Substitutions in a minibinder against a PTS EIIA protein

The target is a PTS EIIA type-1 domain-containing protein from Oscillospiraceae.

Target sequence: MNSQMKLFQKSQSAHVILAPQTGRAVALTEIPDPVFSGKVLGDGAAVIPCGSQVLAPVTGTVVQIASTLHAICMESDDGLDILIHLGLDTVNLKGRGFQCHVQTGQHVKAGTLLMEMDVEQIRSAGLNPVTLCIITNMECVRELTSYTGKTEAGNTVLLSYVRS

Starting binder sequence: MYEEIKKWLRSMNNFDLARYFFEELGEEKAKELFKKALREKLGEDKSEEEISEILERIKKIFGV

In silico complex, binder last:
């Protein structure tokens, strides 16, 4: 058996995290918030949204929804803890501009509608609507690759990873 | 409670637990323990001002 073919087949077991929003994916390090850009919470990527829908980036369980609806935590079926943070400083909106479509404890497939966010209301409040998708238990990840550029929610690969 | 704060910082998947630490310990004690845990996580070369700013941002992110 060709050893290059065998190694290539094993490397194709990498897993993916889909873009939660249609828009433009950017590197986490470009975000104007030092906690996110410094990777204090973990590693990932961000999407500058051009639509209202926030779709599940992975198949998994909704672990918690912030009471102000500005963030959702998921646990993927293969054990990643994922923080989806909707905009910067959007806790200050106290739920205004967000509509939740899921419940804590709900299992969803990648591409399921989680939340609608009113991008224009966020901008009108003087806030940045960029959405963060962060793996918060990076000890479970050996390699992480982010993909920048145009995204389609629920279809474009945002991140690919190899489990530890 | 310090070990529980350190454990929470590794996953950050429970908004209610973060709020619970501040409610049970009080603001000043919780800030003290969180800053200590953050310095351990992020490296001890960060200034007190940097650690304080990071904590305030974390509180906003998790609604504390």
């Amino acid at each position: 058996m060709n050893s290059q073919m065998k190694l290539f087949q094993k490397s194709q077991s990498a897993h993916v995290i889909l873009a939660p929003q249609t828009g433009r994916a950017v590197a986490l390090t470009e975000i104007p918030d030092p906690v996110f850009s410094g990777k204090v919470l973990g590693d990932g990527a961000a999407v500058i949204p051009c639509g209202s829908q926030v779709l599940a980036p992975v198949t998994g369980t909704v672990v918690q929804i912030a009471s102000t609806l500005h963030a959702i935590c998921m646990e993927s079926d293969d054990g990643l803890d994922i923080l989806i943070h909707l905009g910067l400083d959007t806790v200050n909106l106290k739920g205004r501009g967000f509509q939740c479509h899921v419940q804590t404890g709900q299992h969803v497939k990648a591409g399921t509608l989680l939340m609608e966010m009113d991008v224009e209301q966020i901008r009108s409040a003087g806030l940045n609507p960029v959405t963060l998708c962060i793996i918060t238990n990076m000890e479970c990840v050996r390699e992480l690759t982010s993909y920048t550029g145009k995204t389609e929610a629920g279809n474009t690969v945002l991140l690919s990873y190899v489990r530890s | 409670m310090y070990e529980e704060i350190k454990k929470w910082l590794r996953s950050m998947n429970n908004f209610d637990l973060a709020r619970y630490f501040f409610e049970e310990l009080g603001e000043e004690k919780a800030k003290e323990l969180f800053k200590k845990a953050l310095r351990e996580k992020l490296g001890e070369d960060k200034s007190e001002e940097e650690i304080s700013e990071i904590l305030e941002r974390i509180k906003k992110i998790f609604g504390v």

All structures and binding changes described here are computed predictions, and none has been confirmed by measurement.

1. Is binding tighter or looser with glutamine in place of the binder's Asp16, which hydrogen-bonds to target Gln64 from helix 2? Neither, really, in the prediction. Glutamine rests against Gln64 without the hydrogen bond, which suggests that this bond is dispensable. The starting design remains the running best.

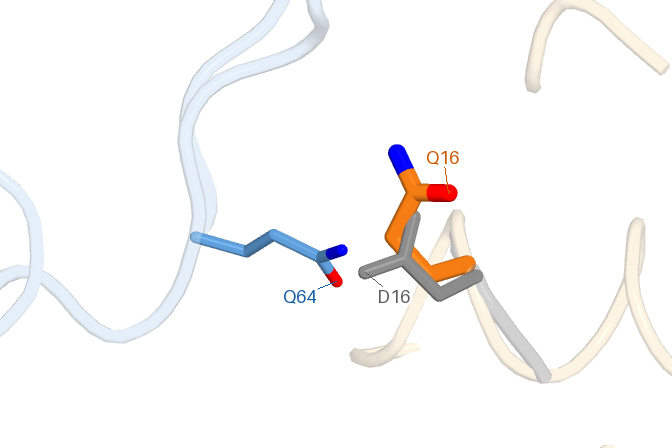
Glutamine (orange) in place of binder Asp16 (gray), with target Gln64 in blue. Each close-up shows one of several predicted models, with close polar atoms joined by dashes; the description keeps to bonds found in a majority of the models.

2. Would the binder hold on more firmly with glutamate in place of Gly63, a loop residue that only grazes target Val91? Yes, more firmly, as modelled. Glutamate lies against target Ala66, Ser67 and His70 and hydrogen-bonds to the backbones and side chains of target Ser67 and Thr68. Backbone amides and hydroxyls are good partners for a carboxylate, which probably explains the gain. This candidate becomes the running best.

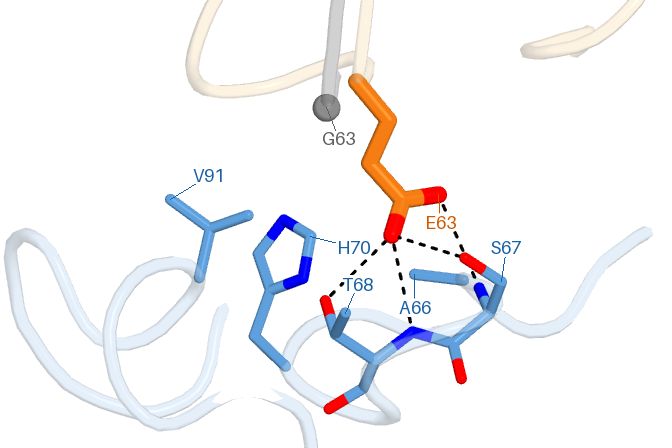
Glutamate in place of binder Gly63, with target Ala66, Ser67, Thr68 and His70.

3. Binder Ser11 hydrogen-bonds to target Asp81 and, through its backbone, Thr136, while binder Met12 leans on target Leu41 and Thr136. With glycine in place of Ser11 and glutamine in place of Met12, is the complex more or less stable? More stable, by prediction. Gly11 keeps the backbone bond, and Gln12 finds no lasting partner. Binder Asn13 moves from Asp81 to Thr136, binder Lys41 bonds to the backbone of target Val40, and binder Ile58 meets target Val35. The loop may settle more comfortably, though neither substitution can be credited alone. Both are carried forward.

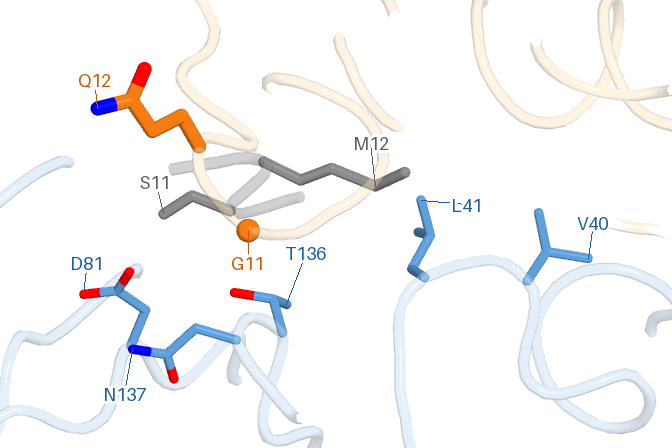
Glycine and glutamine in place of binder Ser11 and Met12, with target Leu41, Asp81 and Thr136.

4. Would glycine in place of the binder's Glu63, which bonds to target Ser67 and Thr68, mature affinity? No, it sharply erodes predicted affinity. Only a glancing contact with target Val91 is left at this position, supporting the idea that the carboxylate anchors this end of the binder. Glu63 stays.

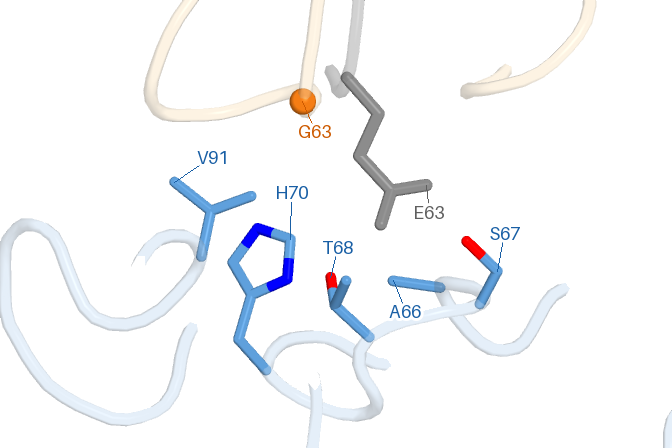
Glycine in place of binder Glu63, with target Ser67, Thr68 and Val91.

5. Binder Asn14 hydrogen-bonds to target Gln64, and binder Glu63 to target Ser67 and Thr68. Does a candidate with aspartate in place of Asn14 and glycine in place of Glu63 bind better than the running best? No, it is predicted to be a far poorer binder and is set aside. Both positions lose their hydrogen bonds. Removing Glu63 is already very costly alone, so the aspartate's effect cannot be separated out.

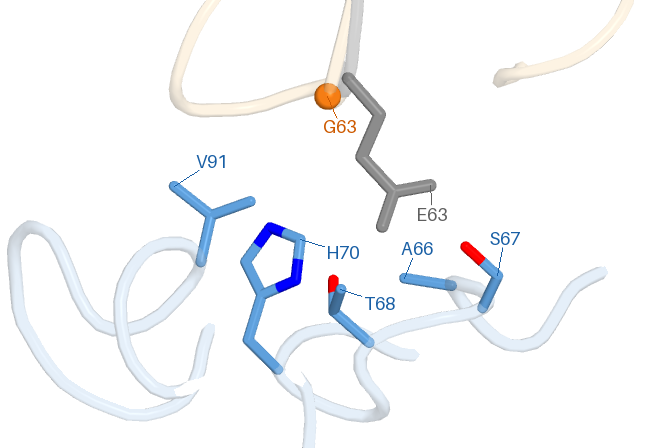
Glycine in place of binder Glu63, with target Ala66, Ser67, Thr68 and His70.

6. Is there any benefit from tryptophan in place of the binder's Ile54, which touches target Val40 from helix 4? None: it is a predicted liability, and Ile54 stays. Tryptophan keeps Val40 and also reaches target Pro34 and Val35, so the contacts do not explain the loss. The bulky ring may simply fit less comfortably.

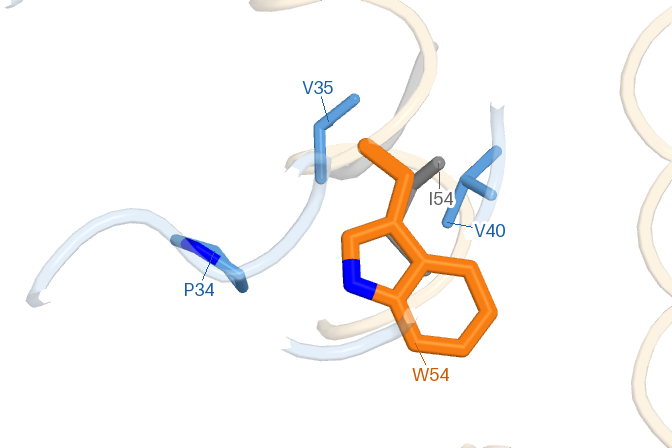
Tryptophan in place of binder Ile54, with target Pro34, Val35 and Val40.

7. Does binding tighten or loosen with tyrosine in place of the binder's Phe62, which sits against target Leu41? Neither, as computed. The ring still meets Leu41, and the added hydroxyl appears to be tolerated without contributing. The running best keeps Phe62.

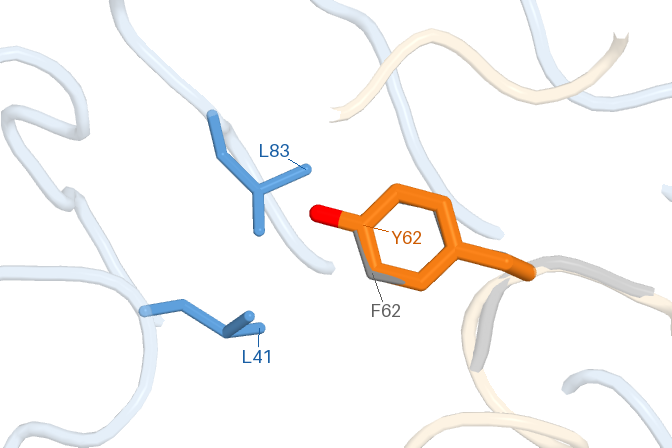
Tyrosine in place of binder Phe62, with target Leu41 and Leu83.

8. Binder Asn13 touches target Thr136, and binder Phe62 touches target Leu41. Would the grip be firmer with glutamine in place of Asn13 and leucine in place of Phe62? No, the modelled grip is much weaker, and neither is kept. Gln13 reaches both Thr136 and Leu41, but Leu62 has no consistent contact with the target. Losing the ring's reach is a plausible cause, although the glutamine may share the blame.

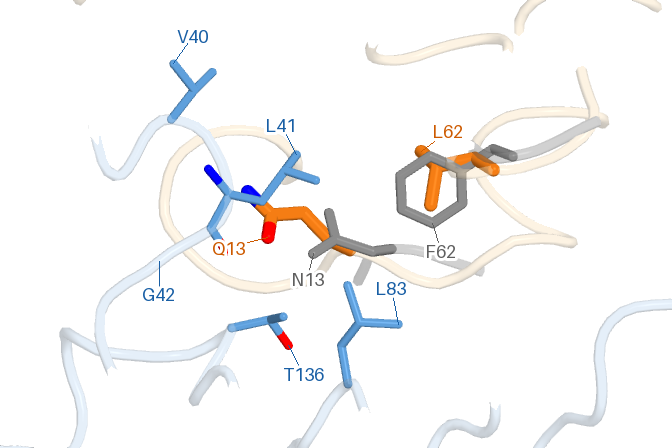
Glutamine and leucine in place of binder Asn13 and Phe62, with target Leu41 and Thr136.

9. Binder Ile61 nestles against target Val35, Phe36 and His85, and its backbone bonds to target His70. With tyrosine in place of Ile61, is the complex more or less stable? Far less stable, the prediction says. Tyrosine keeps most of these partners and hydrogen-bonds to target Asp33, but gives up Val35. This largely nonpolar site probably suits a compact hydrocarbon better than a long ring with a polar tip. Ile61 stays.

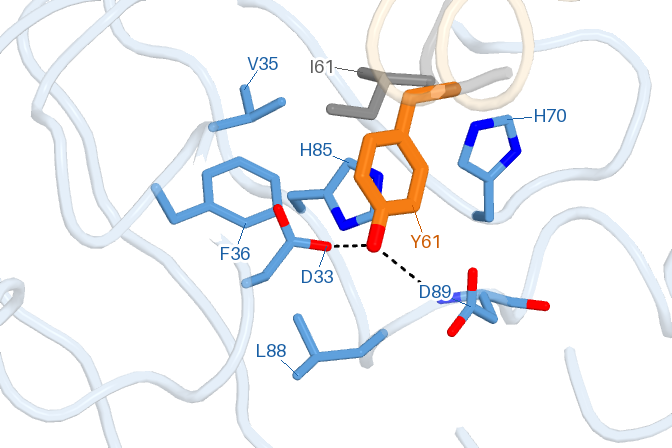
Tyrosine in place of binder Ile61, with target Asp33, Val35, Phe36 and His85.

10. Would serine in place of the binder's Glu63, the hydrogen-bonding partner of target Ser67 and Thr68, count as affinity maturation? No, computed affinity falls, and Glu63 is retained. Serine only brushes target Thr68, His70 and Val91. Polarity alone seems insufficient without glutamate's length and charge.

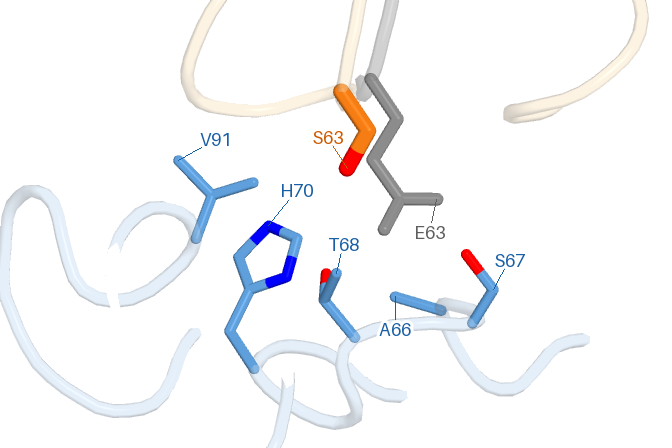
Serine in place of binder Glu63, with target Ser67, Thr68, His70 and Val91.

11. Binder Arg10 forms a salt bridge with target Glu139, while binder Phe15 lies on target Gln64 and Ala66 and bonds to Gln64 through its backbone. Do alanine in place of Arg10 and leucine in place of Phe15 make a better binder? No, a much poorer one is predicted, and the running best stands. Alanine loses the salt bridge, while leucine keeps the ring's partners and adds target Cys73. The missing charge or the missing aromatic surface could be responsible, and this candidate cannot distinguish them.

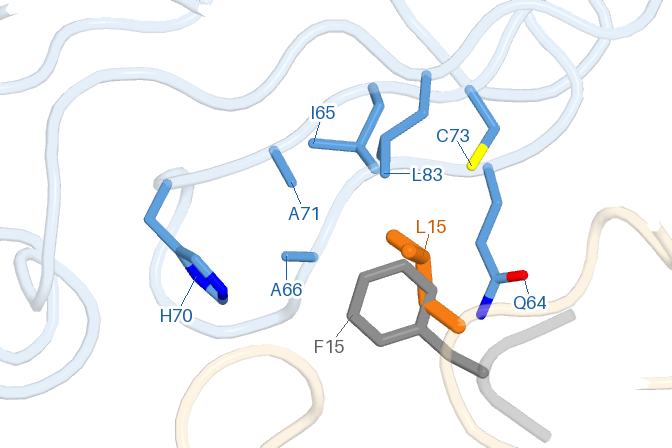
Leucine in place of binder Phe15, with target Gln64, Ala66 and Cys73.

12. Is anything gained from tyrosine in place of the binder's Lys60, which pairs with target Asp89 and rests on target Val91? No, it is expected to weaken binding. Tyrosine touches both and hydrogen-bonds to target Asn92, but the salt bridge goes, and binder Ile61 and Glu63 lose some contacts. A neutral ring seems a poor exchange for a positive charge beside Asp89. Lys60 stays.

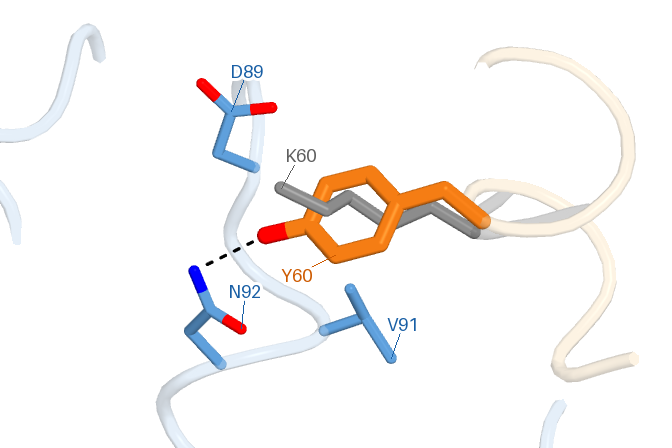
Tyrosine in place of binder Lys60, with target Asp89, Val91 and Asn92.

13. Binder Arg10 pairs with target Glu139, and binder Asn14 bonds to target Gln64. Is binding tighter or looser with asparagine in place of Arg10 and threonine in place of Asn14? Predicted binding hardly moves, so neither is adopted. Both interactions disappear, but binder Asp16 now hydrogen-bonds to Gln64 through its backbone and side chain, which may compensate.

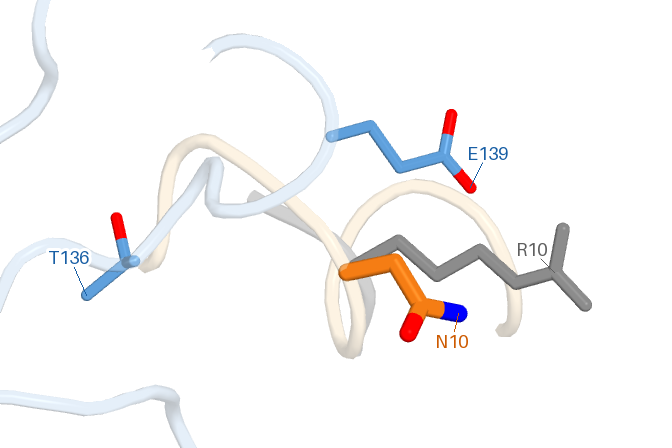
Asparagine in place of binder Arg10, with target Thr136 and Glu139.

14. Binder Leu9 skims target Val40, while binder Arg57 forms salt bridges with target Asp33 and Asp89 and touches Pro34. Would isoleucine in place of Leu9 and leucine in place of Arg57 give a firmer hold? No, a far weaker one in the model, and both are dropped. Ile9 still only skims Val40, and Leu57 meets target Pro34 and Val35 but cannot pair with the aspartates. The lost charge is the likelier cause, though it is not tested alone.

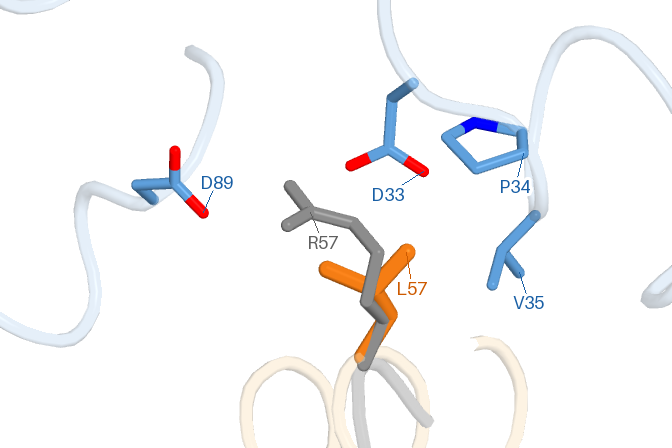
Leucine in place of binder Arg57, with target Asp33, Pro34, Val35 and Asp89.

15. If threonine goes in place of the binder's Ile61, which fits against target Val35, Phe36 and His85, does the complex gain or lose stability? It is computed to lose a great deal. The backbone bond to target His70 survives, but the side-chain packing vanishes. Threonine is branched like isoleucine, yet presumably too small and polar for this site. Ile61 remains.

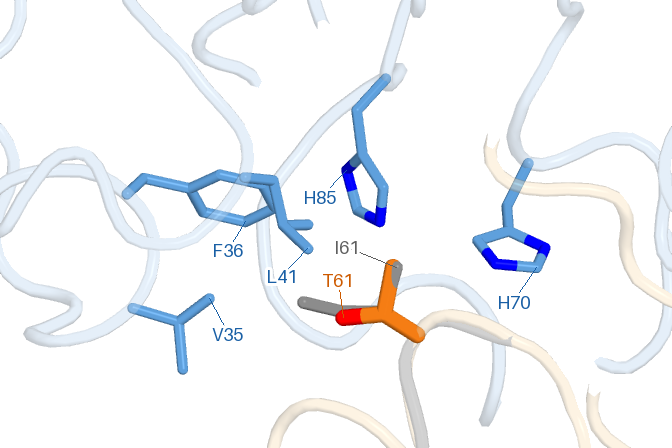
Threonine in place of binder Ile61, with target Val35, Phe36, His70 and His85.

16. Does affinity mature with histidine in place of the binder's Gly11, whose backbone bonds to target Thr136? No, it is predicted to erode, so Gly11 stays. Histidine bonds to target Asp81 and touches target Asn137, but the Thr136 bond is lost, as are contacts from binder Arg10 and Asn13. Serine and glycine both allow that bond, so a large side chain may displace the loop.

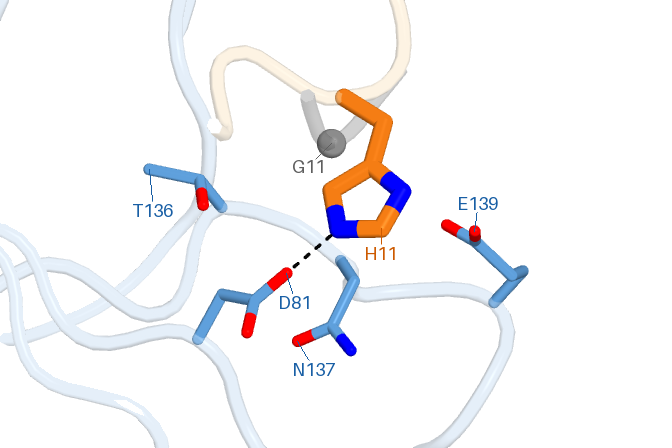
Histidine in place of binder Gly11, with target Asp81, Thr136 and Asn137.

17. Is the binder better with valine in place of Asn14, the loop residue that hydrogen-bonds to target Gln64? No, it is far poorer by prediction, and Asn14 is kept. Valine scarcely reaches Gln64, and binder Lys60 loses its salt bridge to target Asp89. The threonine candidate gives up the same Gln64 bond without harm, so that loss is an incomplete explanation. The difference may be that valine is nonpolar, or that binder Asp16 does not step in here.

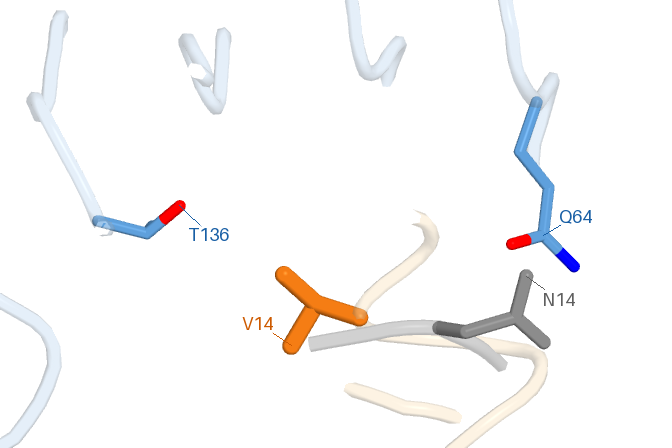
Valine in place of binder Asn14, with target Gln64 and Thr136.

18. Does binding benefit from arginine in place of the binder's Gln12, which has no settled contact with the target? Yes, there is a predicted benefit. Arginine forms salt bridges with target Glu75 and Asp81, lies along target Val63 and bonds to Asp81 through its backbone. The backbone of binder Asn13 also gains a bond to target Gln64. A long, positive side chain appears well matched to this acidic patch, and this candidate becomes the running best.

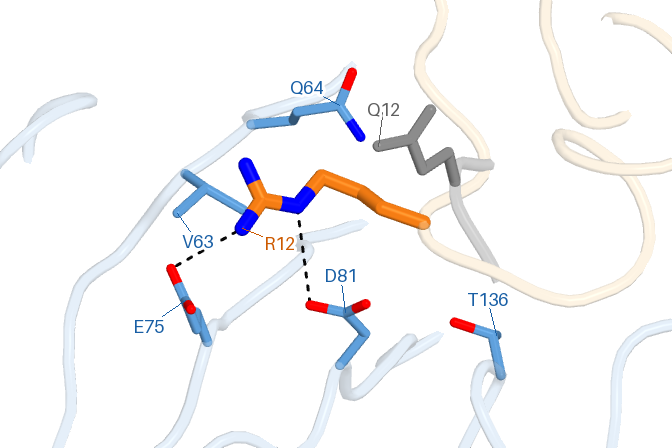
Arginine in place of binder Gln12, with target Val63, Glu75 and Asp81.

19. Is binding tighter or looser with threonine in place of the binder's Arg10, the salt-bridge partner of target Glu139? Neither, really, as modelled, so Arg10 stays. Threonine makes only faint contact with target Thr136, Asn137 and Glu139, suggesting that the bridge is worth little. That points toward Phe15 as the costlier loss in candidate 11, without proving it.

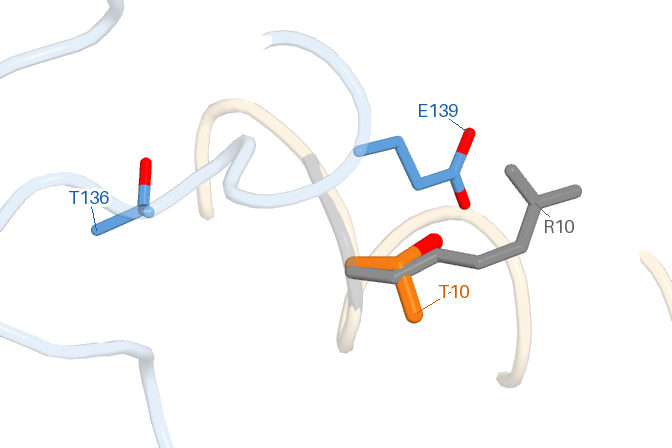
Threonine in place of binder Arg10, with target Thr136 and Glu139.

The best design overall is candidate 18, with glycine in place of Ser11, arginine in place of Met12 and glutamate in place of Gly63. It is predicted to bind far better than the starting design, and its interface is modelled with confidence.

Final binder sequence: MYEEIKKWLRGRNNFDLARYFFEELGEEKAKELFKKALREKLGEDKSEEEISEILERIKKIFEV

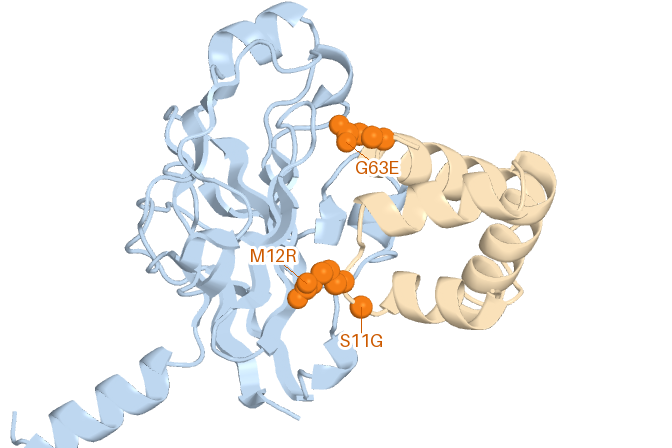
The whole final complex, with the target in pale blue, the binder in pale orange and the side chains that differ from the start as orange spheres.

What does this target want from a binder? The predictions favor a nonpolar contact surface flanked by well-placed charges. At its center, binder position 61 does best as isoleucine against target Val35, Phe36 and His85. Nearby, they favor binder Ile54 on target Val40 and probably an aromatic ring at binder position 62 on target Leu41.

The best-supported charges are binder Glu63, hydrogen-bonded to target Ser67 and Thr68, and binder Arg12, paired with target Glu75 and Asp81. Binder Lys60 is favored beside target Asp89. Binder Arg57, facing target Asp33 and Asp89, and binder Phe15, beside target Gln64 and Ala66, also look worth keeping, although that evidence comes from paired substitutions. In the binder's first loop, the predictions favor a small residue at position 11 that preserves the backbone bond to target Thr136, and asparagine over valine at 14. Positions 10 and 16 appear more forgiving.

The predictions argue against shortening binder Glu63, putting tyrosine or threonine at 61, removing the positive charges at 57 and 60, or introducing large rings at 11, 54 or 60. Those rings all reach new target residues and still lower predicted binding, so added contact alone is a poor guide to a better design.